The target is a protein from Microvirgula annotated as adenylate kinase, possibly just one domain of it. The binding site is a patch of strands and loops with a short piece of helix, mixing hydrophobic and charged side chains.

Target sequence: MNRLDASVVAVNCEASLALVEVELDNGTRLTAMMAGGAGAFVPGARVTAGFKSAEVSLAKGALGRISLRNRLVATIDSLDLGRLMARVTLDCDGHKIVSLITARAASDLELAPGDAVTALIKANELSLWIEAGDGPC

The starting design is an 80-residue helical minibinder: HLNFPDDDDEDEFIDVLFDFSNALGDGELDEGLMEDLHIAIEGSGEVEIAEEFYRVMQEEEPDPERLDNIMVRLVRLLMQ

Structure prediction before any mutation:
Amino acid sequence: MNRLDASVVAVNCEASLALVEVELDNGTRLTAMMAGGAGAFVPGARVTAGFKSAEVSLAKGALGRISLRNRLVATIDSLDLGRLMARVTLDCDGHKIVSLITARAASDLELAPGDAVTALIKANELSLWIEAGDGPC
Amino acid sequence: HLNFPDDDDEDEFIDVLFDFSNALGDGELDEGLMEDLHIAIEGSGEVEIAEEFYRVMQEEEPDPERLDNIMVRLVRLLMQ
């Protein structure tokens, strides 16, 4: 599980669906799509943004137009290549992020430490919760 | 999908799965790693896979193809 400290910037609600925009300490913006009440998430609130390693996709090279909302520029710190899976540790401007992809994908992209990549996370795979004792709604 | 009671349990499951998969491919499985994976599968909530794995563990010479099949199924569940 990846966990990043953030502050709420904006909340946009439509019926029971909310898009919550947060900002990391390095200025990076992330968007989480939340079902149900997002009432505890107000601008300025401190939150934790969480996402599973298996939900982090990697792109190498220039990106065209894509629907993924969360795009984090990163450098590969290390690669643990197994038989079935590859665990890729990334540095995103001081934040550590782990991506879990297939071994074939890692080989096809020729991933190596020092490579520049983009980490991609769908908004619906990002969870938020309140650091001040209240969990996500 | 896999259900873990704690986020740290999922990270440990991933570590065990890496170690087991590599050991299986290298032919270097031991009883400790078999037990570690069994405990991890039980913690994931996959009762049927845990029972299947336990039956394979009880064999005098566990079949590598059956172990590999279980591994592939766990990897698919983890990554969906």

Its first helix lays I14, L17 and F18 against the target around M85 and L100, while its fourth brings M71, V75, L78 and M79 to the target's L84, M85 and L100 to T102. At the edges, binder D7, D15 and D68 form salt bridges with target R3, R87 and R83, respectively. Every structure and outcome here is a prediction, with no measured affinity behind it.

The first step, D26E, appears inconsequential for predicted binding. Neither acid makes lasting contact with the target from this spot in the first helix, and the starting design stays.

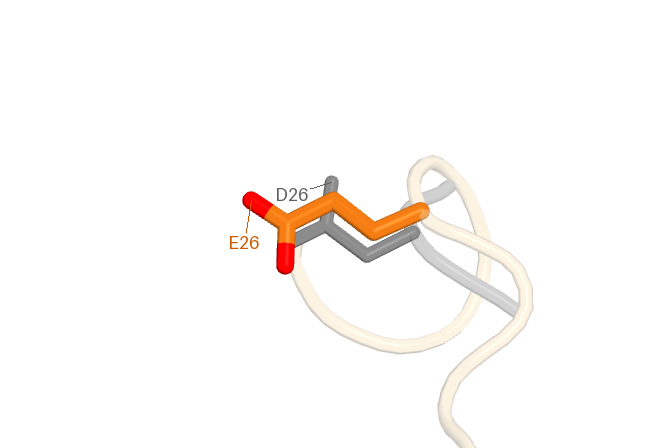
D26E, with no target residue near enough to draw; close-ups show old side chains in gray, new ones in orange and target residues in blue. Only one of the repeated predictions is pictured each time, with dashes for its possible hydrogen bonds; some don't hold up in repeat predictions, and the text doesn't count them.

Carrying D11W+F18W+L78I, the binder is predicted to bind worse than the start. W11 trades a hydrogen bond to the backbone of target M1 for contact with target S53, R87 and V98. W18 keeps most of the phenylalanine's contacts but misses target L100, which I78 only grazes. A looser hold on that leucine may matter, but no single edit can be blamed.

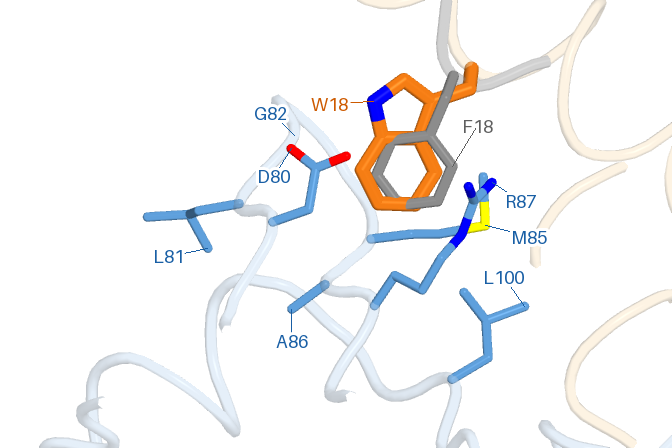
F18W beside target D80, M85, R87 and L100.

If F18W+G32Q+M79L is made, the binder is expected to bind better. This time W18 keeps target L100 and adds L81, while L79 holds the methionine's contacts and adds target A54. Q32 is away from the interface. Elsewhere, binder D8 and E10 gain salt bridges to target R3 and K52, and binder S21 meets target L84. Fuller hydrophobic coverage is a plausible reason, and all three edits enter the best design so far.

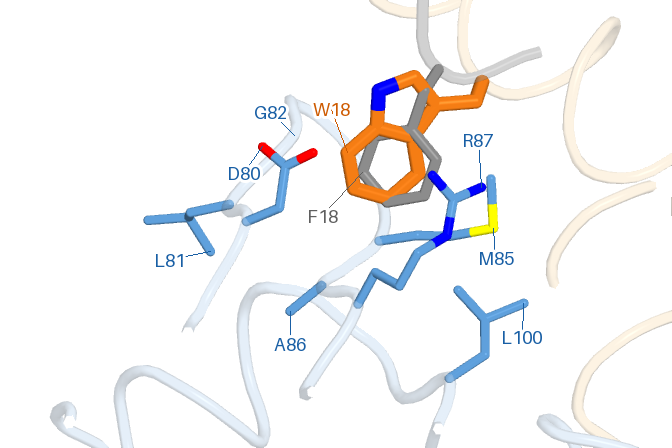
F18W with target L81, M85, R87 and L100.

L24N+L78F+L79F appears severely detrimental to predicted binding. No reliable bound arrangement emerges, so there are no new contacts to inspect. L24 only brushed target R83, but the other two leucines sat against target L100, where a pair of aromatic rings may be too bulky.

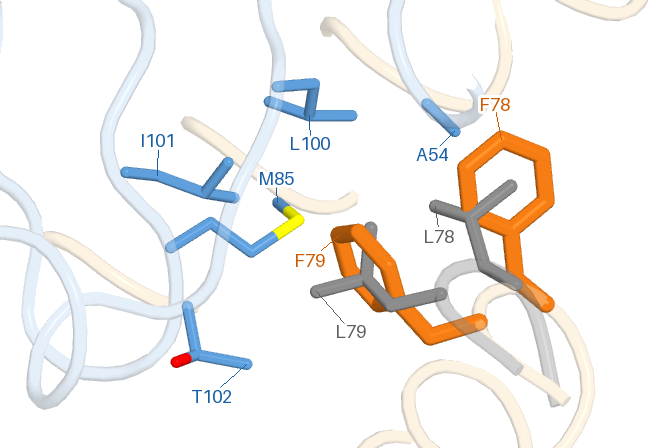
L79F and L78F near target A54, L100, I101 and T102.

With D9L, the binder is essentially unchanged in modelled binding, and the edit is left behind. Position 9 in the first helix stays off the target either way. The neighbouring D8 loses its salt bridge to target R3 at no evident cost.

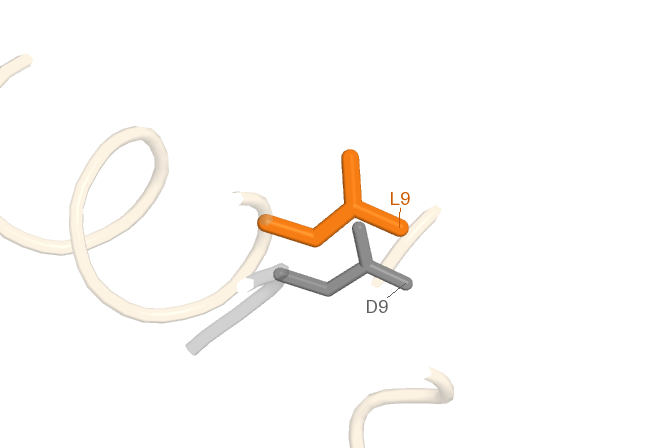
D9L, with no target residue close enough to show.

Make D8T+E10L+V75I, and the binder is predicted to bind worse. T8 gives up the salt bridge to target R3, and L10 still touches target K52 but cannot pair with its charge. I75 meets target L84 and M85 as valine did. Since the R3 bridge seemed dispensable a step ago, the lost K52 pairing is a likelier suspect, though the larger isoleucine could contribute.

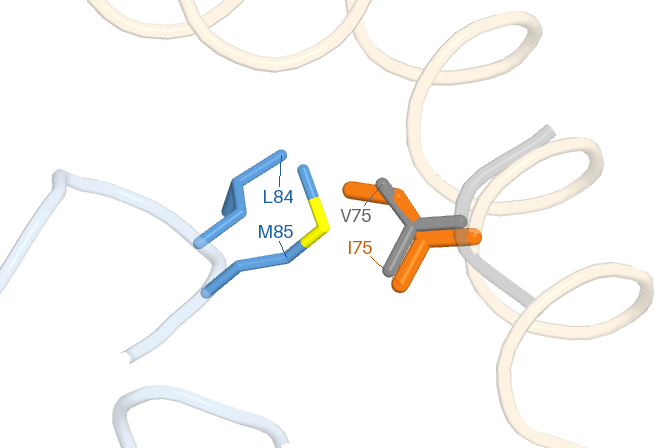
V75I against target L84 and M85.

H38R appears to make no real difference to predicted binding and is not kept. Neither side chain engages the target from the second helix. Binder H1 picks up target E55, while binder L17 slips off target M85.

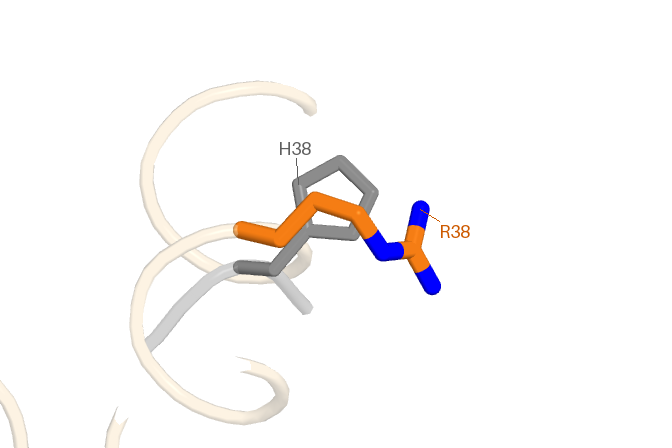
H38R, with no target residue within drawing range.

Carrying D11E, the binder is about level with the best design so far in computed binding, so D11 stays. The longer acid keeps the hydrogen bond to the backbone of target M1, though it rests less on that residue and binder D8 again loses target R3.

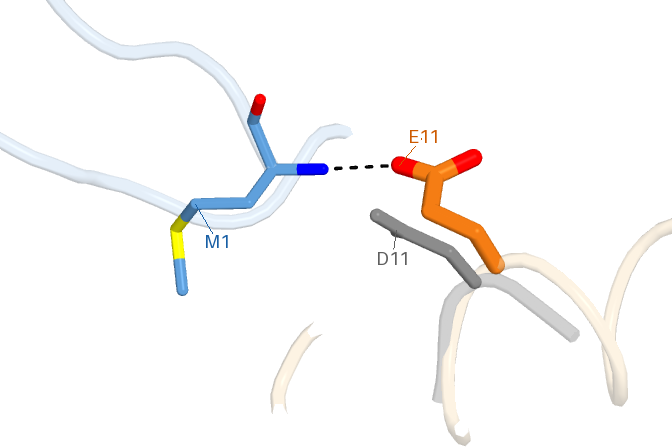
D11E beside target M1.

If E10D+W18L+V75I is made, the binder is expected to bind far worse. The model finds no convincing placement for it. Leucine probably cannot cover the tryptophan's broad footprint around target D80 to R87, and the shorter D10 may struggle to reach target K52. I75 is also present, so the causes remain entangled.

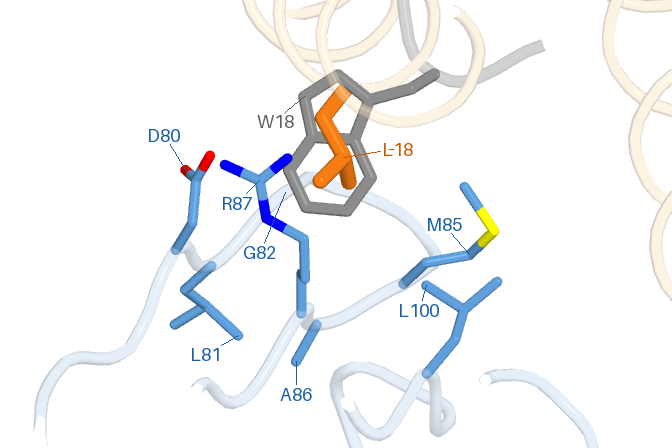
W18L with target D80, L81, M85, R87 and L100.

S21A+S44A+P64V appears neutral for predicted binding and is set aside. A21 still touches target L84 but loses the serine's backbone hydrogen bond with target R83, which suggests that bond is optional. Binder positions 44 and 64 remain clear of the target.

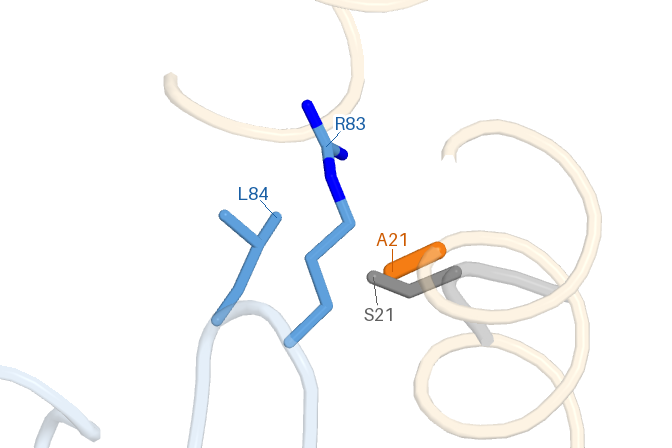
S21A next to target R83 and L84.

With V72R, the binder is improved in predicted binding, and this becomes the best design so far. Like valine, the arginine leans on target L84 from the fourth helix, and its long hydrocarbon stem suits that role. It also brings a positive charge near target R83, normally unfavorable, so the contacts do not explain the gain.

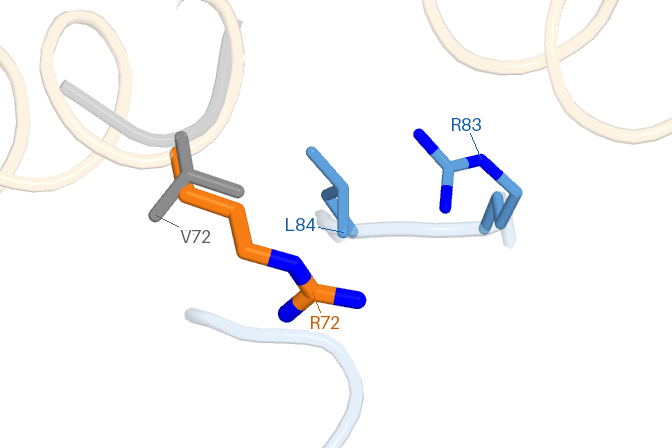
V72R near target R83 and L84.

If D11E is made on this new background, the binder should bind equally well, according to the prediction. The hydrogen bond to the backbone of target M1 again survives, and binder D8 again loses target R3. Either acid seems to serve, and D11 remains.

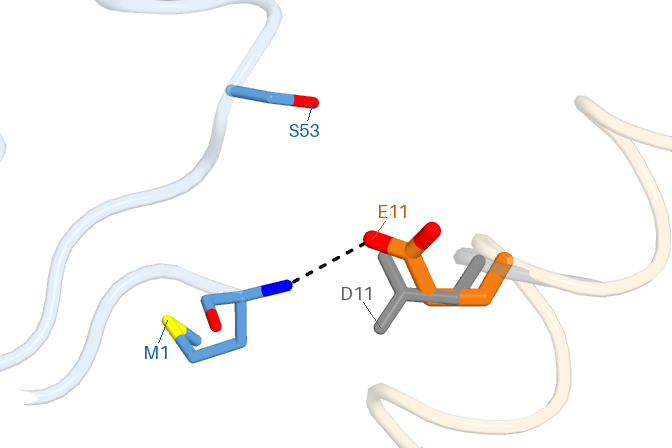
D11E with target M1 and S53.

E31R+V47P+M71A appears beneficial to predicted binding, and all three edits are carried forward. Positions 31 and 47, in the second and third helices, do not touch the target, and A71 skims target L84 just as methionine did. Binder W18 even loses contact with target L100. The contacts offer no explanation, although a change in the binder's own fold or charge is possible.

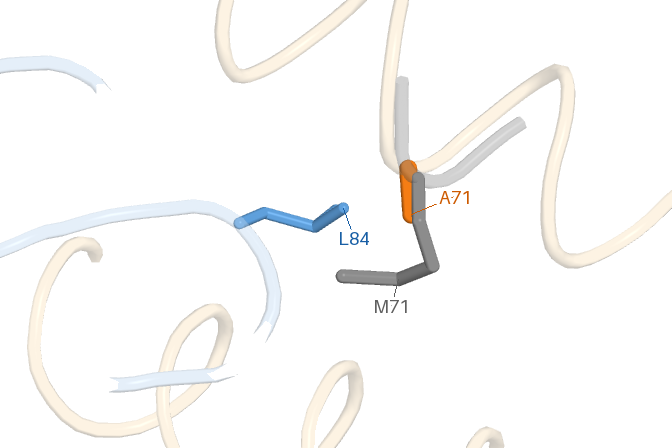
M71A beside target L84.

Carrying E10R+D15L+D68E, the binder is impaired in modelled binding. R10 puts a positive charge beside target K52 where there was a salt bridge, and L15 abandons the bridge to target R87. E68 preserves the one to target R83. Hydrogen bonds from binder D11 and S21 also disappear. Poorer charge matching along the first helix is a reasonable reading.

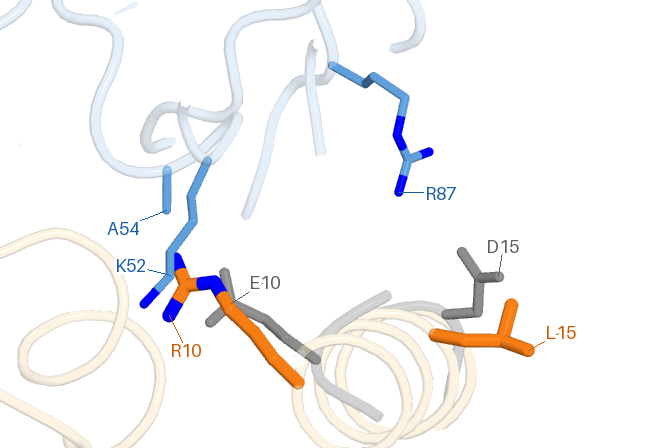
E10R and D15L near target K52, A54 and R87.

If I14V+D15Q+N22S is made, the binder is predicted to bind about equally well, and the edits are dropped. V14 still reaches target L100, but Q15 only brushes target R87, and both S22 and its neighbour S21 lack the earlier hydrogen bonds with target R83. The R87 salt bridge thus looks expendable, which points toward E10R in the previous step without proving it responsible.

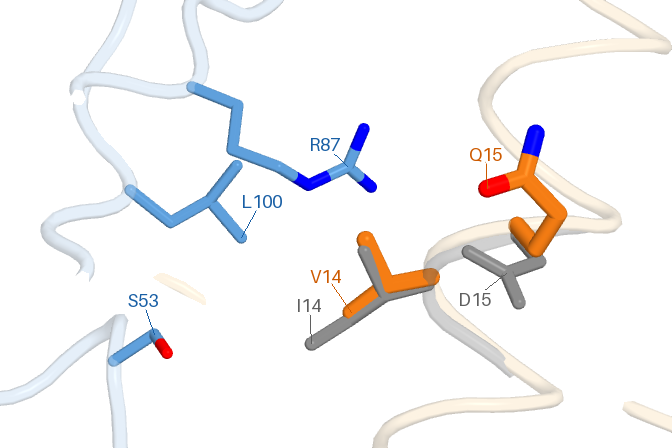
I14V and D15Q with target S53, R87 and L100.

W18L+N22H+R72L appears strongly detrimental to predicted binding. L18 retains only target M85 and R87, letting go of D80, L81, G82 and A86. H22 hydrogen-bonds to target D80 instead of the R83 backbone, and L72 stays on target L84. Binder L78 regains target L100, but binder E10 loses target K52 and S21 loses its hydrogen bond. Both designs with W18L fall sharply, suggesting a need for a large ring, though the edit is never tested alone.

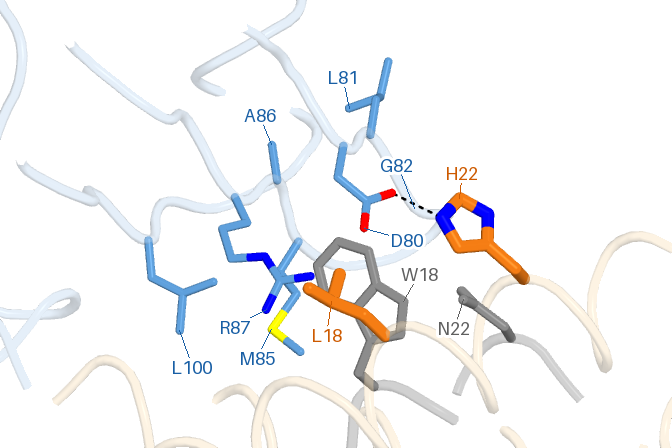
W18L and N22H beside target D80, G82, M85 and R87.

With D11E+E12R+S44A, the binder is much the same in computed binding, so none of these is adopted. E11 again hydrogen-bonds to the backbone of target M1, while binder positions 12 and 44 make no lasting target contact.

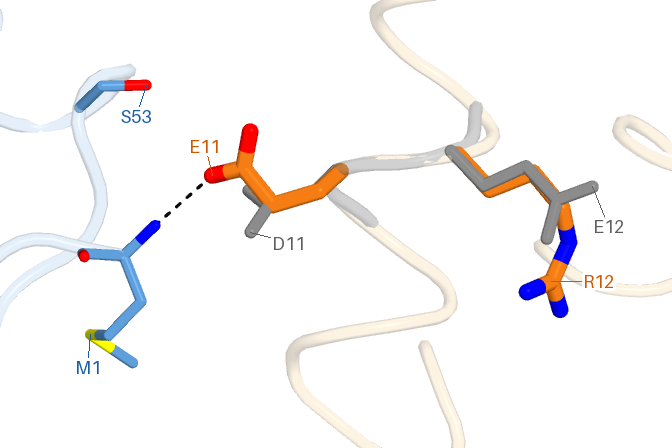
D11E and E12R near target M1 and S53.

If D7W is made, the binder is expected to bind equally well, and D7 is retained. The aspartate touches only target M1, whereas tryptophan also spreads over target G50, F51, K52, S127 and W129. More contact at this edge evidently need not bring a predicted gain.

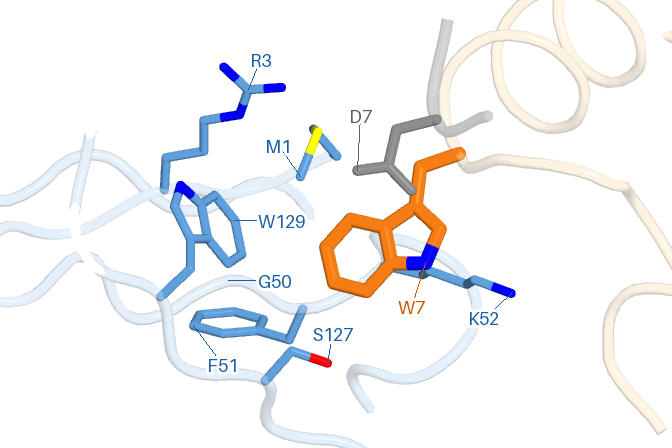
D7W among target M1, F51, K52 and W129.

The best design overall carries F18W+E31R+G32Q+V47P+M71A+V72R+M79L. It is predicted to bind far better than the start, with a confidently modelled interface.

Final sequence: HLNFPDDDDEDEFIDVLWDFSNALGDGELDRQLMEDLHIAIEGSGEPEIAEEFYRVMQEEEPDPERLDNIARRLVRLLLQ

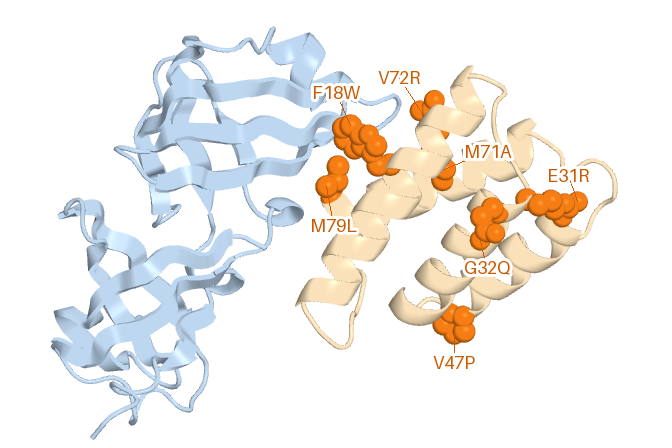
The final complex, with the target in pale blue, the binder in pale orange and side chains that differ from the start as orange spheres.

For this target, the predictions favor a large aromatic at binder position 18, where tryptophan covers target D80 to G82 and M85 to R87. Around it they favor moderate aliphatic side chains: I14 on target L100, L17 and V75 on target M85, L78 on target A54, and L79 across target A54 and L100 to T102. Arginine is preferred over valine at binder position 72, beside target L84, for reasons that remain unclear.

At the rim, the favored designs keep glutamate at binder position 10 facing target K52, an acid at 68 facing target R83, and either acid at 11 for the backbone of target M1. The salt bridges to target R3 and R87 seem more negotiable. The changes to avoid, all seen only in combinations, are shrinking binder W18 to leucine, replacing E10, enlarging V75, and putting phenylalanine at both 78 and 79.